# Tuning a nanobody against tubulin-specific chaperone A

The target is tubulin-specific chaperone A, a helical protein that assists β-tubulin folding, here from a percomorph fish.

Target sequence: MREAVHSGLCLSLPLTTIRLLPVVERRLAKEESTYKTEAKEQEEKIERMKAEAGDEYVIKKQMEVLQESKMMIHDSHRRLVTAHSALVQILETEEDLNESEEYKEAKNILDSLKSVM

Starting nanobody: EVQLVESGGGLVQTGGSLRLSCTASGSISSFIDLGWYRQVPGTQYELVAGITGRRITEYEDSVKGRFTISRDNAKNTLYLQMNSLKPEDTGMYYCAGLLEETLEYSWGQGTQVTVSS

Folding the sequences together gives this model.
């Protein structure tokens, strides 16, 4: 991505991207967590319905909702991995920016994810 | 390559409203993160409102309750509804998104919003 130079005061677009990617990762992690919670609540709902001898048709419909939530967990995780890869890639490509606060912060976040993973 | 084109900017009085549109040249589902950013001369690009994944939204504190981000996948369009506009909302507004295929942000050319006293 090339820099915007029309005003002479524009900041580097690579620096902007380096600042944004960790935020995207956090949002995708939040989305995945939300779907996991919804799926767990749906599982518990279905088990209560079975224990109370609920309507089989209604139970099947609820199982379809559960399956959709499970698919969304997978999709959110895949996108999280993609965003993580984007962060790794831009830090390798833009090594010349390593003294910037954005780069340093993104690198610290990346290193902390490696220590937990 | 998926291009983003903004429209809907202009001059409006304090207290007025504008609706910004951002149309993608391809499928909007090509983006794992989409958002509106603004630049006031001499400042960085700052997130105004974003959608990450399927439903995680985020707003800058100064616009919460006044601005609403939304998208229409059938029209491949991202919107920003801007209500109760203030002079400090004046700036160039950009649509941007993280492309899944390239792991890079795509940026529009911007649309000017000017709020008069």
């Amino acid at each position: 991505m090339r820099e915007a130079v029309h005003s002479g005061l524009c900041l580097s677009l690579p620096l902007t991207t380096i600042r944004l990617l960790p935020v995207v990762e956090r949002r995708l992690a939040k989305e995945e967590s939300t779907y996991k919670t919804e799926a767990k609540e749906q599982e518990e709902k279905i088990e209560r319905m079975k224990a109370e001898a609920g309507d089989e048709y209604v139970i099947k419909k609820q199982m379809e909702v559960l399956q959709e939530s499970k698919m969304m967990i997978h999709d959110s995780h895949r996108r999280l991995v993609t965003a993580h890869s984007a962060l790794v890639q831009i830090l390798e490509t833009e090594e010349d920016l390593n003294e910037s606060e954005e780069y340093k912060e993104a690198k610290n976040i990346l290193d902390s994810l490696k220590s937990v993973m | 390559e998926v291009q983003l084109v903004e429209s809907g900017g202009g001059l409006v009085q304090t207290g007025g409203s504008l609706r910004l549109s951002c149309t993608a040249s391809g499928s909007i589902s090509s983006f794992i993160d989409l958002g509106w950013y603004r630049q006031v001369p001499g400042t960085q690009y700052e997130l105004v409102a974003g959608i990450t994944g399927r439903r995680i939204t985020e707003y800058e504190d100064s616009v919460k309750g006044r601005f609403t981000i939304s998208r229409d996948n059938a029209k491949n369009t991202l919107y920003l509804q801007m209500n109760s506009l203030k002079p400090e909302d004046t700036g160039m507004y950009y649509c941007a998104g993280l492309l899944e295929e390239t792991l890079e942000y795509s940026w529009g050319q911007g649309t000017q919003v000017t709020v008069s006293s």

The site is mostly helical. The target's Leu20, Leu21 and Val24 form a nonpolar patch beside the charged Arg27 and Glu31, while Arg78, Arg79, Thr82 and Ala86 line another stretch. Numbering runs sequentially along each chain, without an antibody scheme.

All structures and outcomes here are computed, and no affinity has been measured. Each variant is built on the best design so far and compared with it.

## I56Y + Y105F

What happens when the binder's CDR2 gains a ring and CDR3 loses a hydroxyl?

Prediction: affinity rises, and both swaps carry forward. Like the isoleucine before it, Tyr56 lies against the target's Arg27, Lys30 and Glu31. Phe105 keeps tyrosine's contacts with the target's Thr17 and Leu20 and adds Leu21 and Val24. A less polar ring plausibly suits this patch, though either swap could supply the gain.

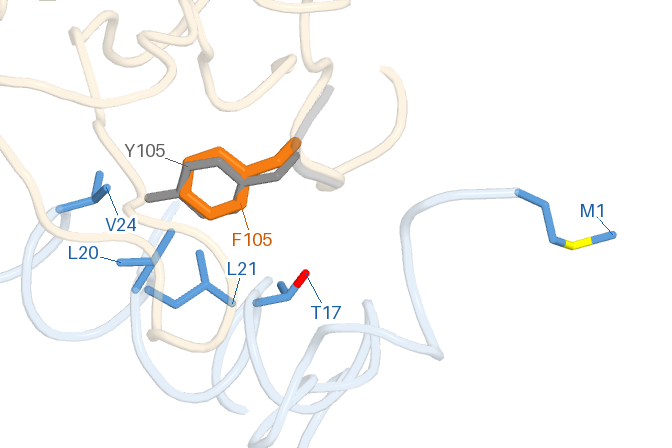
Y105F beside the target's Thr17, Leu20, Leu21 and Val24, with the old side chain gray, the new one orange and target residues blue. Only one of the repeated predictions is pictured each time, with dashes for its possible hydrogen bonds; the discussion ignores those that don't recur across predictions.

## T52Y + E100R + F105L

Can the binder take a bulkier CDR2 residue, a charge reversal and a smaller CDR3 side chain?

Prediction: affinity falls sharply, and no reliable binding arrangement emerges. The binder's Glu100 had paired with the target's Arg78, which an arginine might repel. Tyrosine may also crowd the spot where Thr52 hydrogen-bonds to the target's Glu31. Both explanations are conjecture.

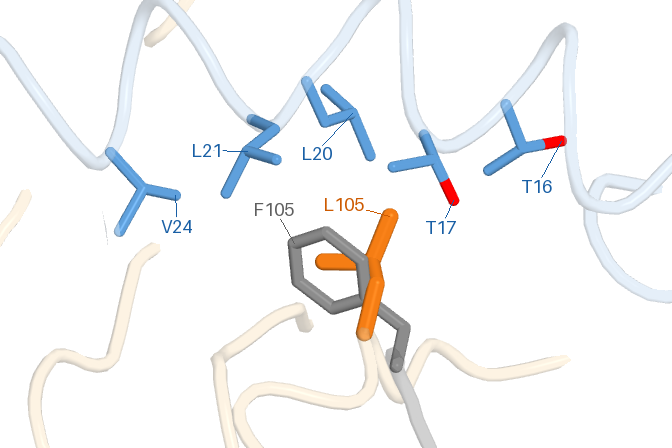
F105L with the target's Thr17, Leu20, Leu21 and Val24.

## G53A + E58D + L103Q

What about an added methyl and a shorter acid in CDR2, with an amide in CDR3?

Prediction: the combination is advantageous and becomes the best design so far. Asp58 preserves the salt bridge to the target's Arg27, while Ala53, like glycine, hardly reaches the target. Where leucine met only the target's Ala86, Gln103 also meets Thr82, perhaps a good neighbour for a polar side chain. The credit cannot be divided.

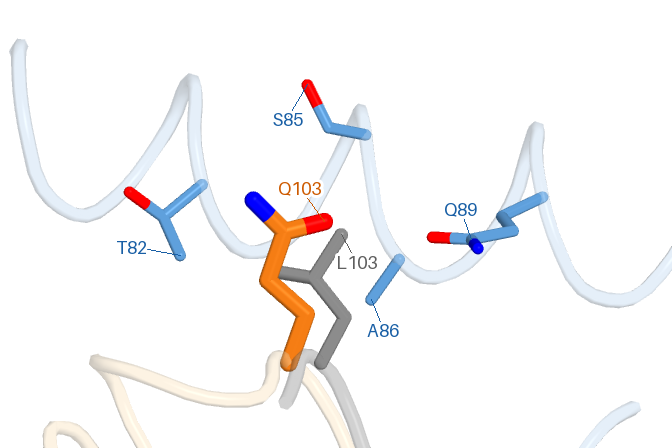
L103Q with the target's Thr82, Ser85, Ala86 and Gln89.

## D33T + T52G + F105L

How does the binder respond to losing a CDR1 charge and trimming two other side chains?

Prediction: affinity holds about level, and the swaps are not kept. The nanobody shifts, and Thr33 hydrogen-bonds to the target's Arg27 in place of aspartate's salt bridge. Gly52 gives up threonine's packing and hydrogen bond, while Leu105 stays on the nonpolar patch. New binder backbone bonds to the target's Arg27 and Arg79 may compensate.

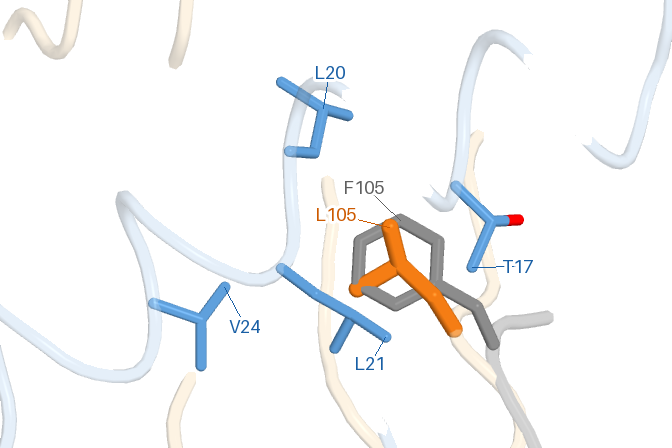
F105L near the target's Thr17, Leu20, Leu21 and Val24.

## D33S + L98F

Does a serine in CDR1 work alongside a ring in CDR3?

Prediction: the pair is tolerated, with no clear gain, and is set aside. Ser33 replaces the salt bridge to the target's Arg27 with a hydrogen bond, again suggesting that a neutral polar group can serve here. Phe98 retains leucine's contacts with the target's Leu21 and Ala86 but loses Ala83.

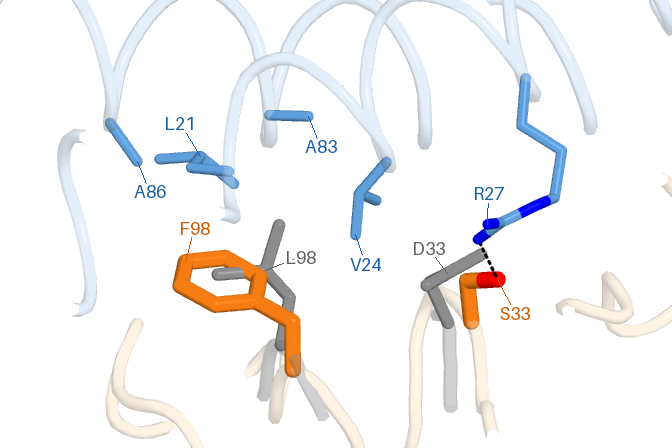
D33S and L98F with the target's Leu21, Val24, Arg27, Ala83 and Ala86.

## I51D + R54N + F105W

What follows from an acid and an amide in CDR2, plus a larger CDR3 ring?

Prediction: affinity drops steeply, so the variant is discarded. The contacts hardly explain this. Asn54 trades arginine's salt bridge to the target's Asp75 for hydrogen bonds to Glu31, Tyr35 and Asp75, and Trp105 still covers nonpolar surface. The binder's position 51 scarcely meets the target but usually faces the nanobody core, where a charge could be destabilizing.

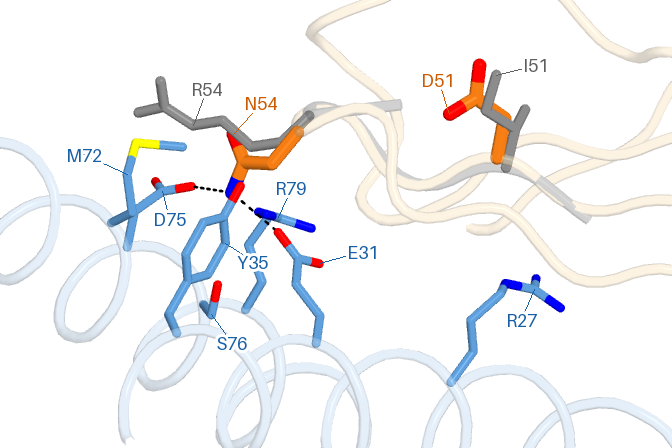
I51D and R54N with the target's Arg27, Glu31, Tyr35, Asp75 and Arg79.

## G50R + Y56D

How do two new charges fare in CDR2?

Prediction: they are damaging and are dropped. In a shifted pose, Arg50, replacing a glycine with almost no contact, pairs with the target's Glu31 but approaches the like-charged Arg79. Asp56 abandons tyrosine's packing on the target's Arg27, Lys30 and Glu31, and the binder's Asp33 loses its salt bridge. The new ion pair apparently cannot cover these costs.

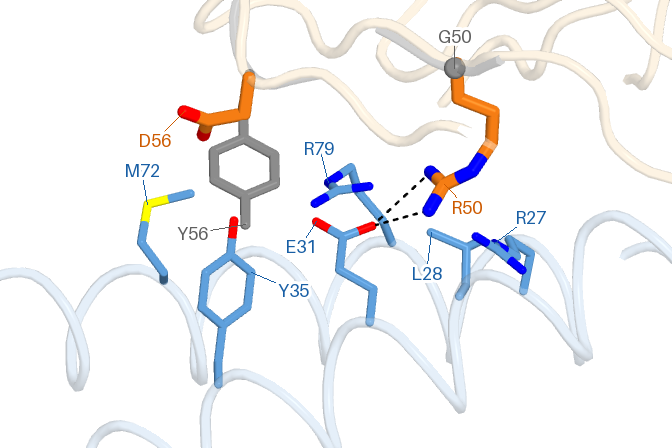
G50R and Y56D near the target's Arg27, Glu31, Tyr35 and Arg79, with the old binder overlaid on the new pose.

## I51W + Y56W

Is there room for two tryptophans in CDR2?

Prediction: affinity falls, and neither is kept. Trp56 reaches the target's Thr34 but leaves Arg27, against which the binder's Asp33 and Thr52 also stop packing. Trp51 remains as peripheral as isoleucine. The extra bulk may distort the loop around the target's arginine.

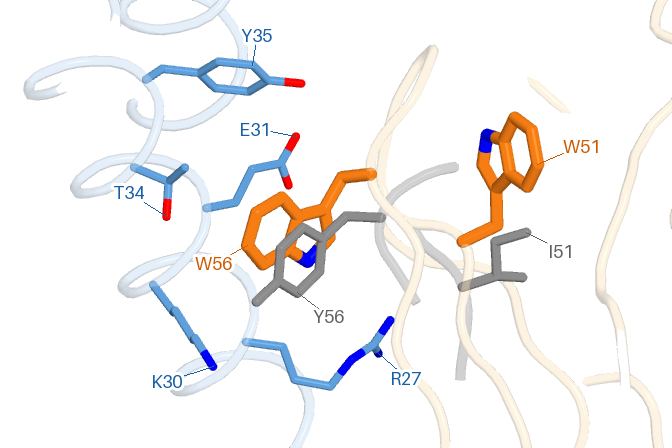
I51W and Y56W with the target's Arg27, Lys30, Glu31 and Thr34.

## R54S + D58F

What if two charged CDR2 residues become neutral?

Prediction: the change is severely damaging and is rejected. The binder moves, and Ser54 only grazes the target's Met72, losing arginine's salt bridge to Asp75. Phe58 rests against the target's Arg27 and Glu31 but cannot form aspartate's salt bridge to Arg27. Either lost pairing could matter.

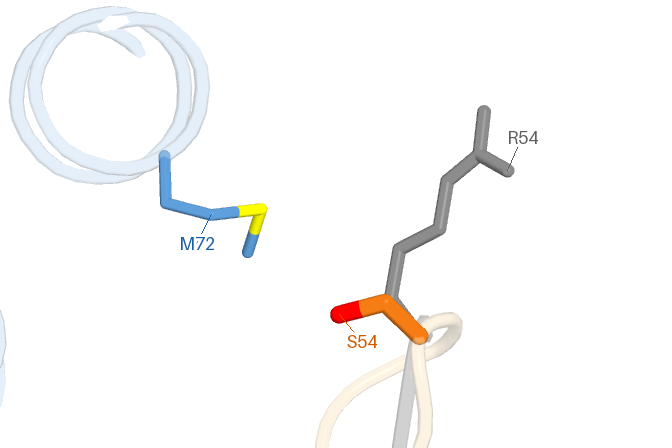
R54S near the target's Met72, with the old binder overlaid on the new pose.

## G50I + I51M

Can the start of CDR2 accommodate different nonpolar side chains?

Prediction: affinity falls a long way, so the best design so far stands. Ile50 packs against the target's Arg27, which glycine only brushed, while Met51 makes no lasting contact. The binder's Asp33 and Thr52 lose their packing on that arginine, suggesting that the added side chain displaces useful neighbours.

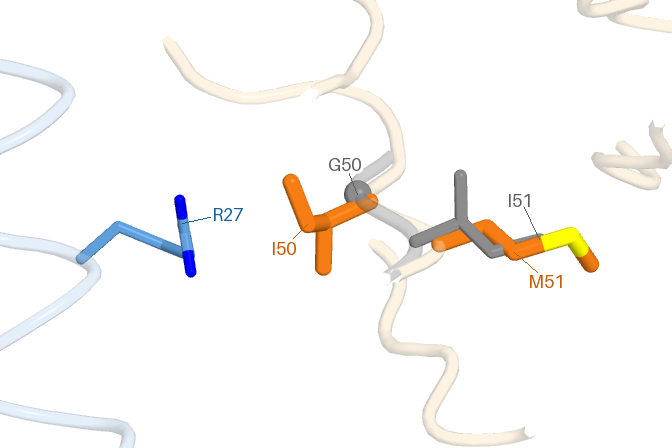
G50I and I51M near the target's Arg27, with the old binder overlaid on the new pose.

## I32E + Y56L + D58L

What comes of an acid in CDR1 and two leucines in CDR2?

Prediction: a large loss of affinity rules this variant out, and no dependable pose is found. The swaps remove Ile32, which lay against the target's Arg79 and Thr82, along with the ring and the acid that engaged the target's Arg27. Weakening both parts of the site may be too much.

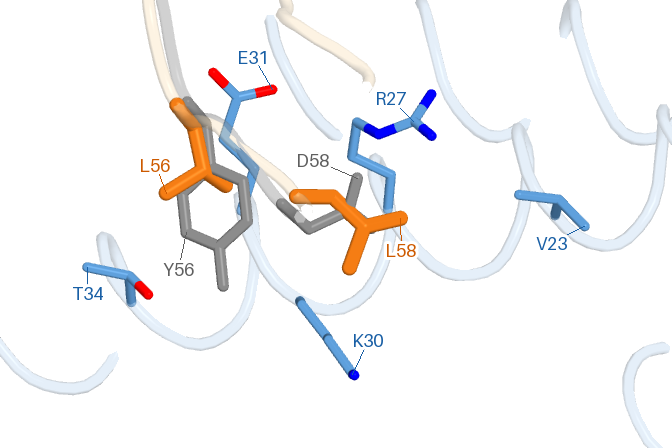
Y56L and D58L near the target's Arg27, Lys30 and Glu31, with the variant overlaid on the earlier design's pose.

## D33W + D58G

How does the binder fare without either acid that faces the target's Arg27?

Prediction: affinity declines steeply, and the swaps are abandoned. Trp33 keeps only the contact with the target's Val24, and Gly58 offers almost nothing. Both salt bridges vanish, and the binder's Thr52 and Tyr56 also leave the arginine. The tolerated variants at position 33 had kept a hydrogen bond there, as well as Asp58.

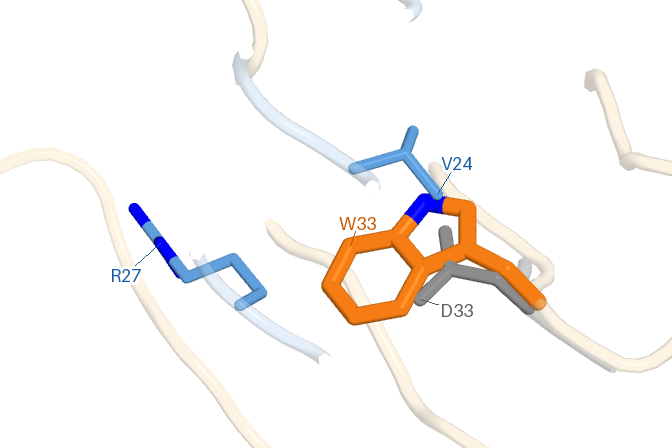
D33W with the target's Val24 and Arg27.

## I51F + Y56H + E100V

What do two different CDR2 rings and a valine in CDR3 bring?

Prediction: the set is strongly damaging and goes no further. In an altered pose, the backbone of Phe51 hydrogen-bonds to the target's Arg27, but neither His56 nor Val100 holds a stable contact. Losing both tyrosine's packing and glutamate's salt bridge to the target's Arg78 probably outweighs that bond.

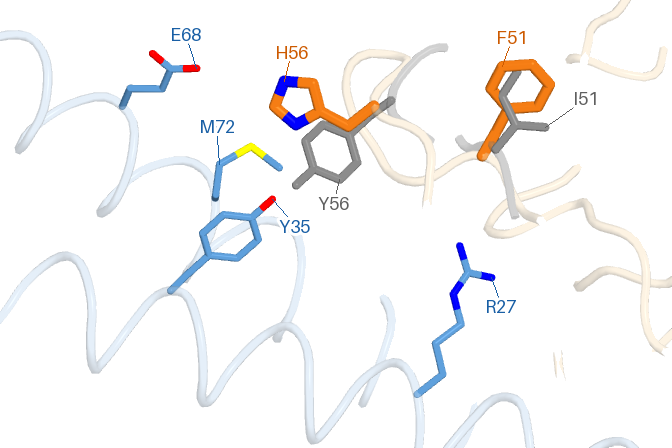
I51F and Y56H with the target's Arg27, Tyr35, Glu68 and Met72, the old binder overlaid on the new pose.

## R54G + F105M

What happens when CDR2 sheds an arginine and CDR3 trades a ring for a flexible chain?

Prediction: affinity rises, and both swaps are adopted. The binder's Arg54 had paired with the target's Asp75 but sat close to the like-charged Arg79. Gly54 has neither interaction and bonds through its backbone to the target's Tyr35. Met105 keeps the target's Thr17 and Leu21, while the binder's Leu98 picks up Val24. Backbone freedom or reduced repulsion may help, though neither swap is tested alone.

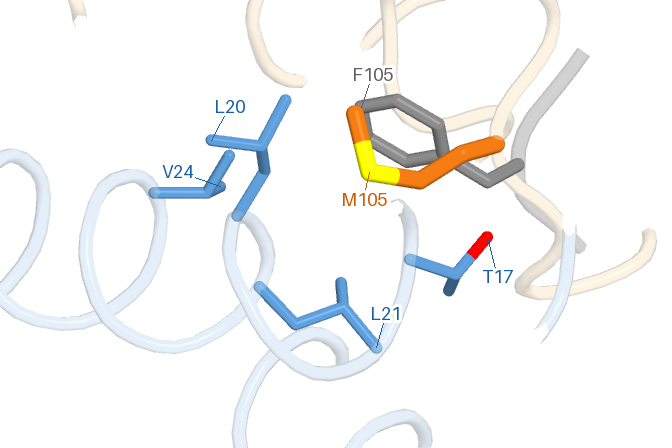
F105M with the target's Thr17, Leu20, Leu21 and Val24.

## G54S + Y56P + L98Y

How does a stiffer CDR2 combine with a tyrosine in CDR3?

Prediction: affinity falls heavily, and the variant is passed over. Ser54 hydrogen-bonds to the target's Glu31, replacing glycine's bond to Tyr35. Pro56 retains only the target's Glu31 from tyrosine's contacts, whereas Tyr98 touches the same residues as leucine. This points tentatively to the CDR2 swaps.

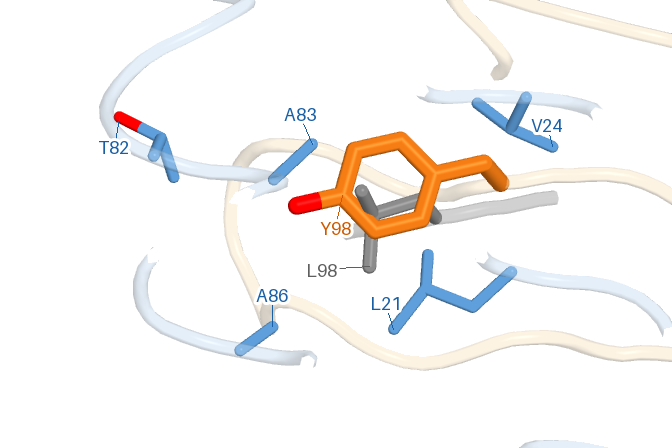
L98Y with the target's Leu21, Val24, Thr82, Ala83 and Ala86.

## T52S + D58M + E100I

Can nonpolar side chains replace two acids while a CDR2 threonine loses its methyl?

Prediction: the swaps are severely damaging and are not retained. Ser52 keeps the hydrogen bond to the target's Glu31 but loses threonine's packing. Met58 lies along the target's Arg27 and Lys30, and Ile100 merely skims Thr82. The salt bridges these positions made to the target's Arg27 and Arg78 are gone, a likely cause.

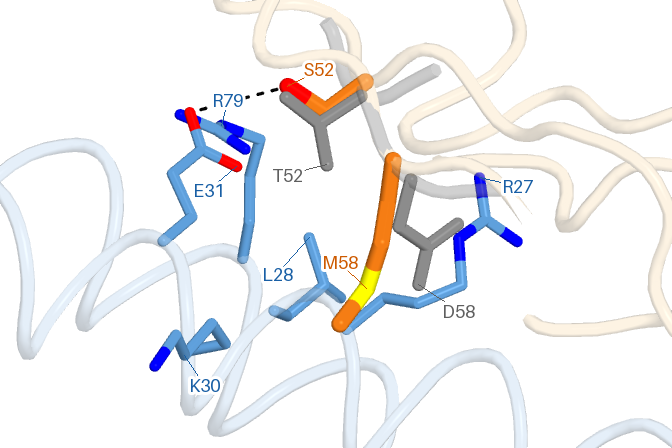
T52S and D58M with the target's Arg27, Leu28, Lys30 and Glu31.

## What this target wants from a binder

The best design overall carries G53A + R54G + I56Y + E58D + L103Q + Y105M. Its modelled interface is confident, and its predicted affinity is far above the starting nanobody's.

Final nanobody: EVQLVESGGGLVQTGGSLRLSCTASGSISSFIDLGWYRQVPGTQYELVAGITAGRYTDYEDSVKGRFTISRDNAKNTLYLQMNSLKPEDTGMYYCAGLLEETQEMSWGQGTQVTVSS

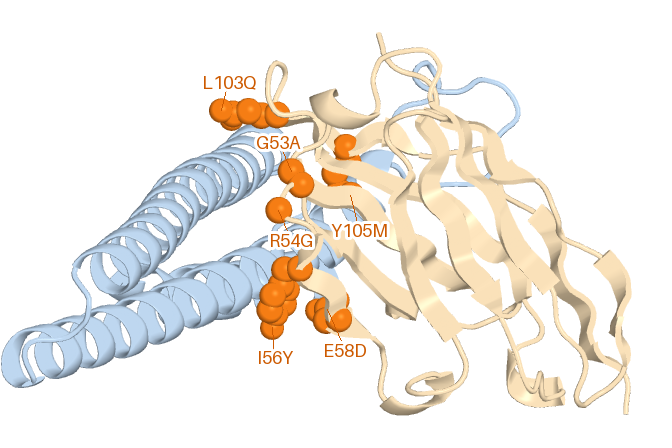
The final complex, with the target pale blue, the binder pale orange and side chains that differ from the start shown as orange spheres.

The predictions favor surrounding the target's Arg27 with an acid at binder position 58, tyrosine at 56 and an acid or small hydrogen-bonding residue at 33. They also favor small residues at 52 to 54, with Thr52 bonding to the target's Glu31, and Glu100 opposite the target's Arg78.

The target's nonpolar patch suits hydrophobic side chains such as the binder's Leu98 and Met105, supported by framework residues Tyr37, Leu47 and Trp107. The binder's Ile32 and Gln103 cover the stretch around the target's Thr82.

The predictions argue against removing the acid at binder position 58 or 100, enlarging Gly50, and replacing Ile51 or Tyr56. Every variant that does so fares worse, although each carries several swaps, so the case against any single one remains an inference.